Single-residue swaps in a minibinder against a DUF465 domain-containing protein

The target is a DUF465 domain-containing protein from Azospirillaceae.

Target sequence: MSDKLRHVVERFPDLEEMIKQHSADNRFFRSLCEDYGEAVEILRGWEASNSGRRSKRTAACRALIADLEQEILLELQSRIDGV

Starting minibinder sequence: PKSPEEALLEEYGPKGGGNYTPEEQLLRALKLFYKDQIPDVSAAALTLRVILRRYGDRLPEEVRERIEEIIDILTAMRDEFREKVDEIDAMLAQ

Folding the sequences together gives this model.
């Protein structure tokens, strides 16, 4: 699923192999990475919009993206720690 | 009160508009309308998927199944809007 992991790998390029390995081994982590990629695509969609709601929507989406990034890093740290 | 076509052109119509036929102007505005719906339905579906991943095991099975149905509906809407955009692009390319 390299295309579904593209955004996560682009965000954390030094972690590419660990992301691919953990995503292959763990359905929860794979779903998390897919949600991150979807969030990035949603943000790009609103950034391309001329809607008056764009500012609020992009702010909310950026907050979700940051939250998902923290969760991804915690999951990878847990894999390193053997949990 | 404005017709649906006038409202659509006001919000999404091509700026300037001078080189497009009325039909082309309407199709271009309609394309942008459908494109704008895609991130909204996608965000709703994404939010529900995040809820299911984080909290799904704490939900009654009936509630979880209903949420999954709503995600399917939103995903189908997104796919329909994408299809409409592609259909309009094909019309404009002719």
């Amino acid at each position: 699923m390299s295309d579904k992991l593209r955004h996560v790998v682009e965000r954390f390029p030094d972690l590419e192999e660990m992301i691919k390995q953990h995503s292959a081994d763990n359905r929860f982590f794979r779903s998390l990475c897919e949600d991150y990629g979807e969030a990035v695509e949603i943000l790009r969609g609103w950034e391309a919009s001329n809607s008056g709601r764009r500012s609020k929507r992009t702010a909310a989406c950026r907050a979700l993206i940051a939250d998902l990034e923290q969760e991804i890093l915690l999951e990878l740290q847990s894999r390193i720690d053997g949990v | 009160p404005k017709s649906p076509e006038e409202a659509l052109l006001e919000e999404y119509g091509p700026k300037g508009g001078g080189n497009y036929t009325p039909e082309e102007q309407l199709l271009r505005a309609l394309k942008l309308f459908y494109k704008d719906q895609i991130p909204d339905v996608s965000a709703a579906a994404l939010t529900l998927r995040v809820i299911l991943r984080r909290y799904g095991d704490r939900l009654p099975e009936e509630v979880r199944e209903r949420i999954e149905e709503i995600i399917d509906i939103l995903t189908a809407m997104r796919d329909e809007f994408r299809e409409k955009v592609d259909e309009i692009d094909a019309m404009l390319a002719q």

All structures and binding outcomes described here come from computation, and none has been measured.

Round 1 makes the swap R54L in the binder's second helix, which is predicted to destabilize the complex severely. The arginine forms salt bridges with target D67 and E71, whereas the leucine only grazes E71. A short, uncharged side chain is probably a poor partner for this acidic patch. The starting design remains the incumbent, the best design so far, on which each new swap is made and against which it is judged.

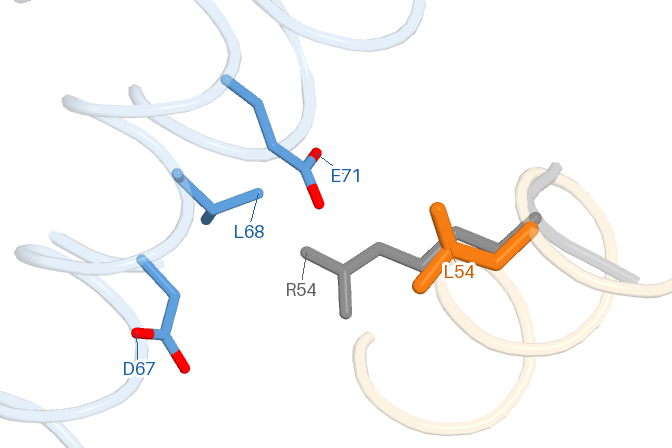
R54L beside target D67, L68 and E71, with the old side chain in gray, the new one in orange and target residues in blue. The close-ups each come from a single predicted structure, whose polar contacts are dashed; the description keeps to bonds found in a majority of the models.

In round 2, G13P leaves the predicted stability about the same. The position lies in a binder loop, and neither glycine nor proline makes a lasting contact with the target, which may be why a more rigid residue matters so little. The swap is not kept.

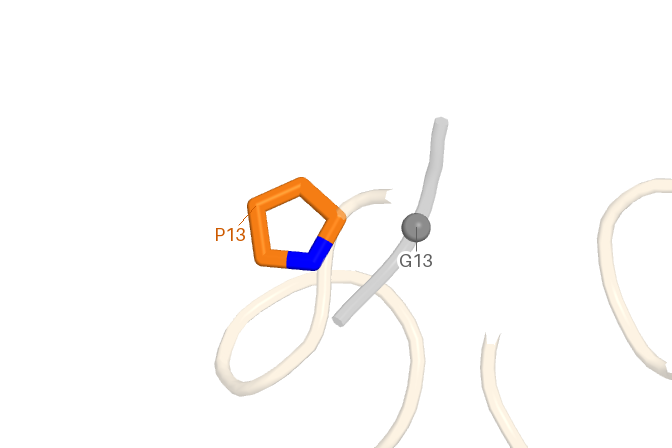
G13P, with the old binder laid onto the new pose and no target residue near enough to draw.

Round 3 tries D40Q, in the second helix, with no appreciable predicted effect on the complex. The aspartate has a hydrogen bond to target W46 and a salt bridge with target R57. Glutamine rests against both and hydrogen-bonds to R57, while binder A43 loses contact with W46. The new contacts may roughly make up for the missing charge, and the incumbent stands.

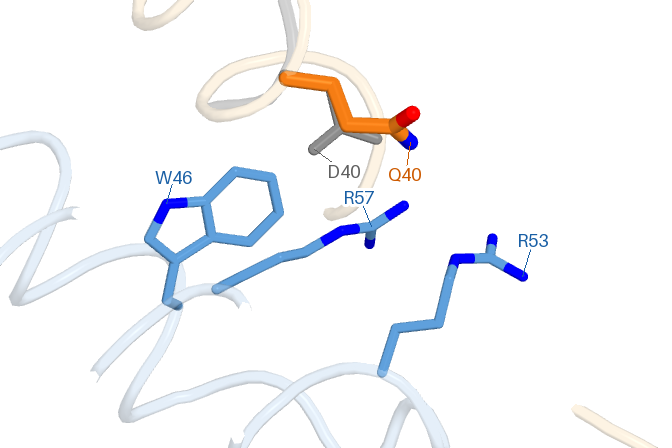
D40Q with target W46, R53 and R57.

S42W, in round 4, is predicted neither to stabilize nor to destabilize the complex noticeably. Serine at this second-helix position touches target I42. Tryptophan keeps that contact, extends to target E38 and E41, and donates a hydrogen bond to E38, but binder L46 parts from target L64. The gain at one site may be offset by the loss at the other, and serine stays.

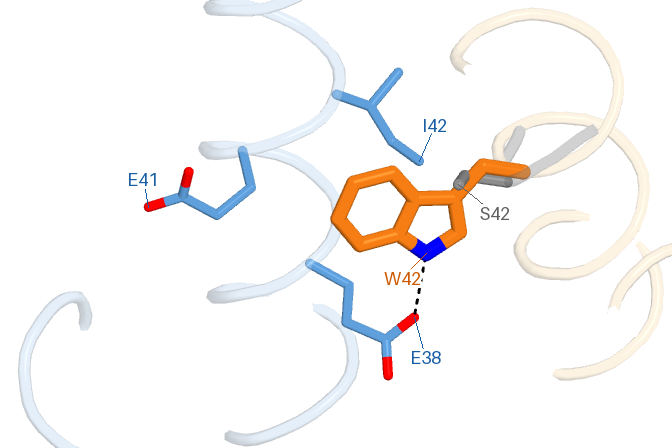
S42W with target E38, E41 and I42.

Round 5 introduces L46N, and the modelled complex is about as stable as before. The leucine, also on the second helix, sits in the middle of the interface against target D35, E38, A39, I42 and L64. With asparagine, the binder adopts a different pose in which this residue meets target L68. The tie therefore compares two arrangements and does not show that asparagine can do the leucine's job. The swap is set aside.

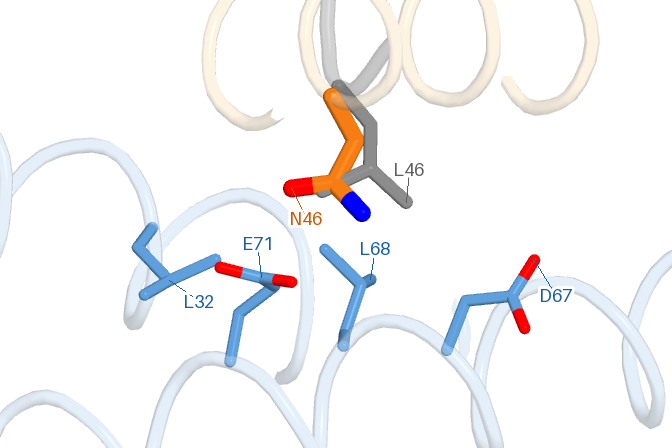
L46N with target L32, D67, L68 and E71, the old binder laid onto the new pose.

In round 6, L46W is predicted to destabilize the complex greatly. The binder again sits differently, and the tryptophan lies against target F28, S31, L32, D35 and L68, with a hydrogen bond to D35. Of the leucine's partners, only D35 remains. The indole may be too large for the original site, and its new contacts apparently do not compensate. Leucine is retained.

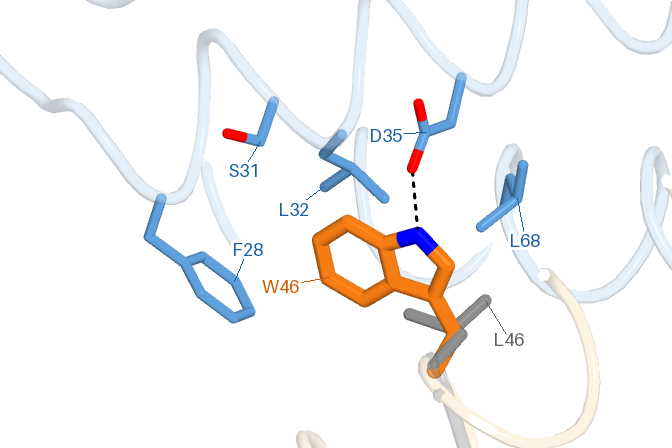
L46W with target F28, S31, L32, D35 and L68, the old binder superposed on the new pose.

Round 7 tests V50N, one helical turn further along, and a large destabilization is predicted. Valine only brushes target D35, and asparagine makes similarly faint contact with target L64, D67 and L68. The clearer changes occur at a distance: binder D36 loses its hydrogen bond to target S49, binder P39 its contact with target G45, and binder D40 its hydrogen bond to target W46. This suggests that valine helps to seat the whole helix despite touching little itself. The incumbent is unchanged.

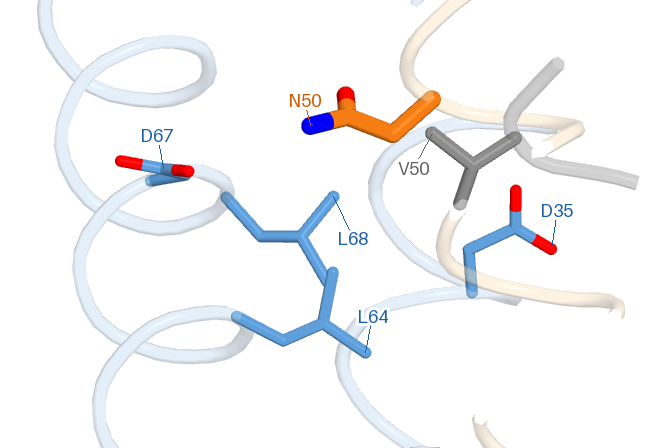
V50N with target D35, L64, D67 and L68.

The binder swap R53W, in round 8, is predicted to destabilize the complex sharply. This second-helix arginine lies along target F28, S31 and L32 and forms salt bridges with target D35 and E71. It seems to suit the site by combining a long aliphatic stem with a charged tip, which tryptophan lacks. The variant cannot be placed reliably on the target, so its contacts are unknown, and it is discarded.

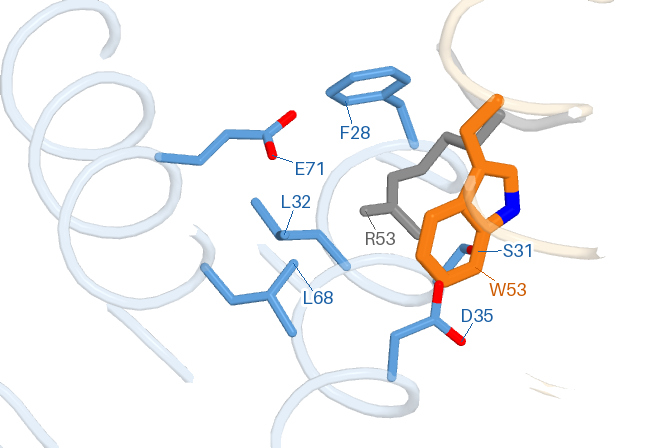
Binder R53W with target F28, S31, L32, D35, L68 and E71, the variant laid onto the earlier design's pose.

Round 9 makes the swap D40F, which leaves predicted stability essentially level. Phenylalanine leans on target W46 but gives up the aspartate's hydrogen bond to that residue and its salt bridge with target R57. Binder A43 also loses touch with W46. Contact between the aromatic side chains plausibly replaces the polar interactions without improving on them, and the swap is not carried forward.

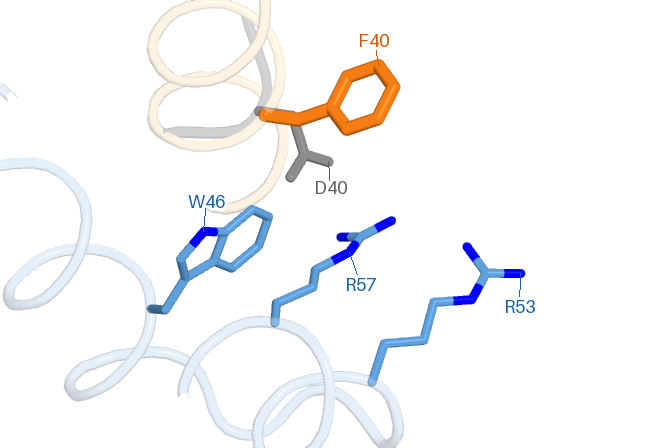
D40F with target W46, R53 and R57.

In round 10, D40E is predicted to stabilize the complex. Glutamate keeps the salt bridge with target R57, adds one with target R53, and lies against target W46 and R57. The hydrogen bond to W46 is lost, as is the contact between binder A43 and W46. Since glutamine has similar reach and aspartate the same charge, the benefit probably comes from having length and negative charge together. The D40E design becomes the incumbent.

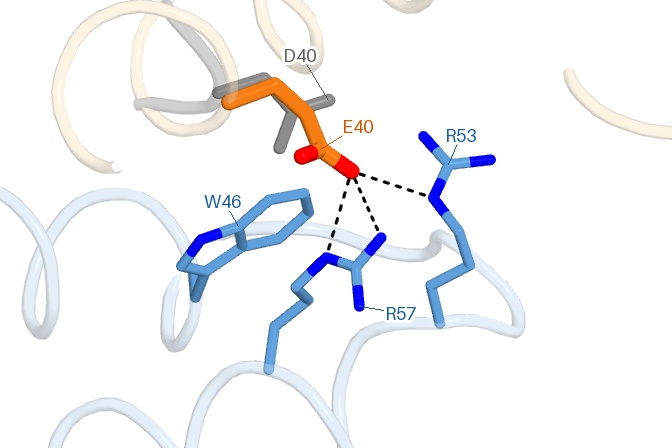
D40E with target W46, R53 and R57.

Round 11 adds R49V to this incumbent, and the complex is predicted to be strongly destabilized. The arginine, on the second helix, forms a salt bridge with target D35, which valine scarcely reaches. Loss of that charge pairing is the likely cause, and arginine is kept.

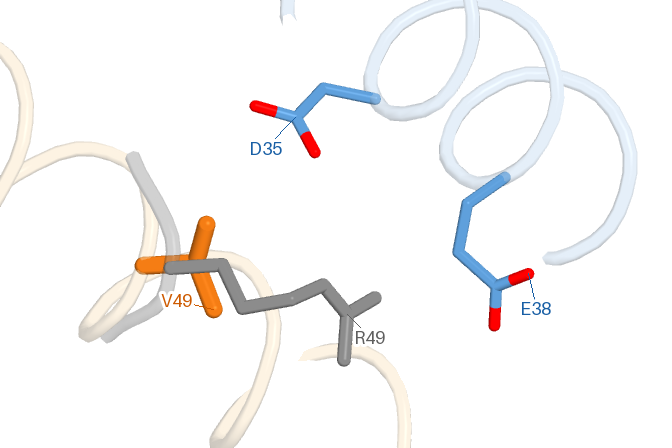
R49V with target D35 and E38.

L46Y follows in round 12 and is predicted to destabilize the complex by a wide margin. The pose changes, and tyrosine meets target L68 and E71 instead of the leucine's site around target A39, I42 and L64. As with asparagine and tryptophan, replacing the leucine moves the binder. Only the aromatic replacements carry a heavy penalty, which points to bulk as a possible cause. The incumbent holds.

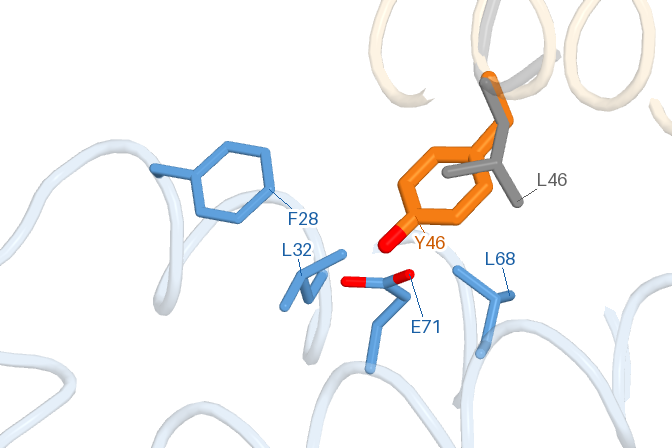
L46Y with target F28, L32, L68 and E71, the old binder laid onto the new pose.

Round 13 tries P39M, with little change in predicted stability. In the incumbent, this second-helix proline contacts target W46. Methionine touches both G45 and W46 of the target, and binder D36 gains a contact with W46. The added contacts bring no evident benefit, perhaps because a flexible side chain is costly to hold in place, and the swap is not adopted.

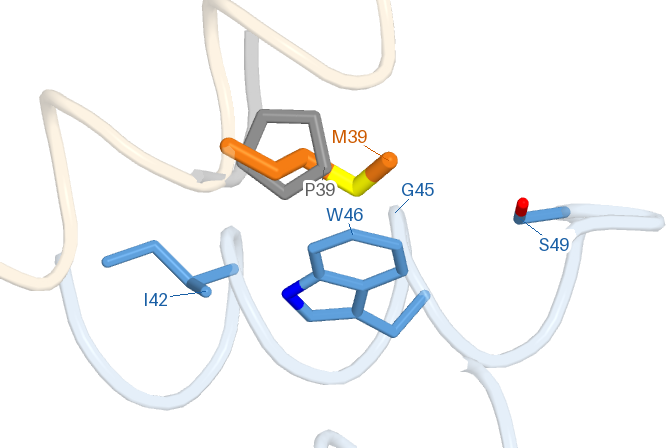
P39M with target I42, G45, W46 and S49.

At the same position, P39L in round 14 is predicted to stabilize the complex. Leucine extends the proline's contact with target W46 to target G45, and binder D36 again comes to rest against W46. Methionine has these same partners, so the contacts alone do not explain the difference. The compact, branched leucine may fit better over the surface left open by a glycine next to a tryptophan. P39L/D40E is now the incumbent.

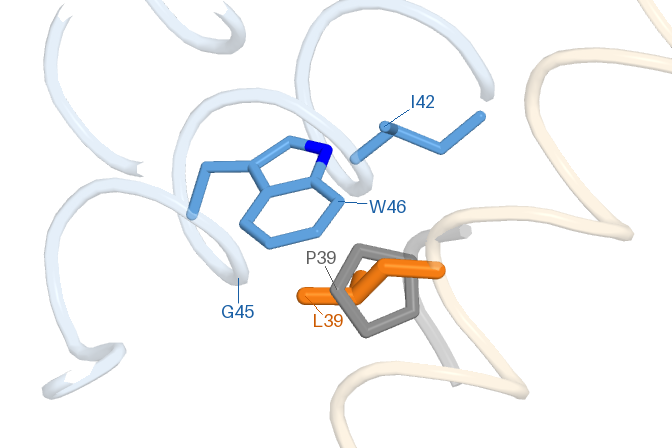
P39L with target I42, G45 and W46.

Round 15 introduces R54F, which is predicted to destabilize the complex. Phenylalanine settles against target F28 and E71 but cannot form the arginine's salt bridges with target D67 and E71. The neighboring binder R53 also loses its contact with target L32 and its salt bridge with E71. Together with R54L, this suggests that nonpolar contact is no substitute for positive charge here. The swap is dropped.

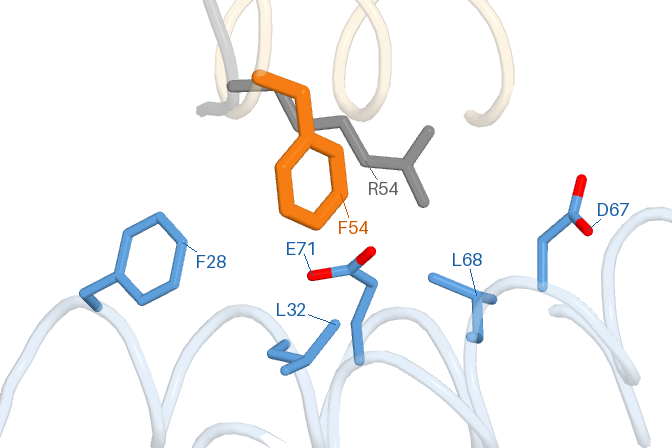
R54F with target F28, L32, D67, L68 and E71.

With L39F, in round 16, the prediction is a large destabilization. Phenylalanine contacts target G45 and W46 just as leucine does, so no lost partner accounts for the result. A rigid ring may fit this surface less well than an aliphatic side chain. Leucine stays.

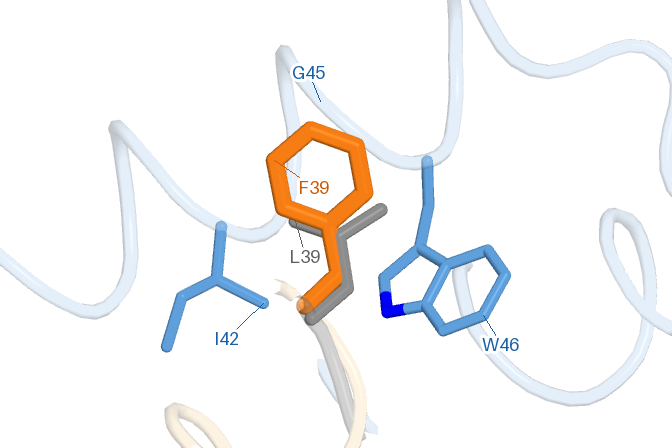
L39F with target I42, G45 and W46.

In round 17, V50Y is predicted to destabilize the complex. The incumbent's valine sits against target D35, whereas tyrosine reaches target L64 and E71. Binder R53 loses contact with target S31, and binder R54 loses its salt bridge with target D67. As with V50N, the penalty seems to arise from disturbing contacts made by other residues, and valine is retained.

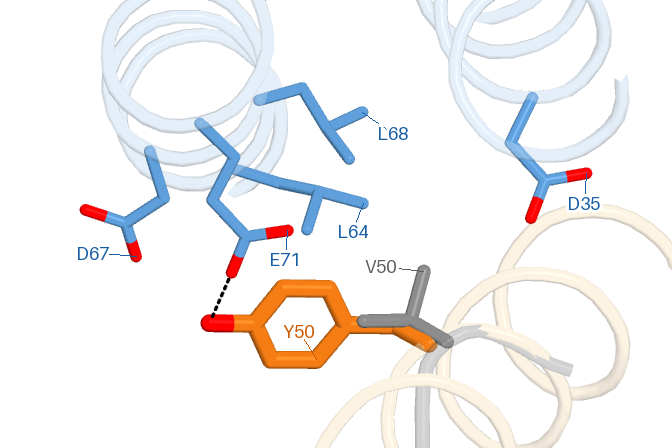
V50Y with target D35, L64, D67, L68 and E71.

The best design overall is P39L/D40E. Together its two swaps are predicted to stabilize the complex greatly relative to the starting design, and its interface is modelled with confidence.

Final sequence: PKSPEEALLEEYGPKGGGNYTPEEQLLRALKLFYKDQILEVSAAALTLRVILRRYGDRLPEEVRERIEEIIDILTAMRDEFREKVDEIDAMLAQ

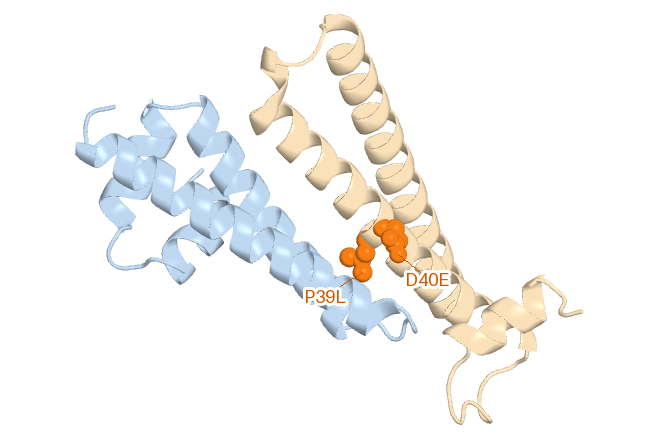
The whole final complex, with the target in pale blue, the binder in pale orange and the side chains changed by P39L/D40E as orange spheres.

The predictions favor a binder that presents one helix to this target, with a negative charge near one end of the contact face, nonpolar residues in the middle and positive charges at the other end. At binder position 40 they favor glutamate, which lies against target W46 and pairs with target R57; its salt bridge with target R53 does not persist in the final model. At position 39 they favor leucine over target G45 and W46, with methionine offering no gain on proline and phenylalanine faring far worse than leucine. Nearby, binder D36 touches target W46 and hydrogen-bonds to target S49, although no swap tests its contribution.

In the middle, binder L46 appears to set the pose by nestling among target D35, E38, A39, I42 and L64, and the small, nonpolar binder V50 is preferred to asparagine or tyrosine. Binder S42 and A43 both touch target I42, and tryptophan at position 42 brings no predicted benefit. At the other end, the predictions favor keeping the binder's arginines: R49 for target D35 and E38, R53 for target D35 and E71 and the surface around F28, and R54 for target D67 and E71. They weigh against trading these arginines for hydrophobic residues and against placing aromatic rings at binder positions 39, 46 or 50.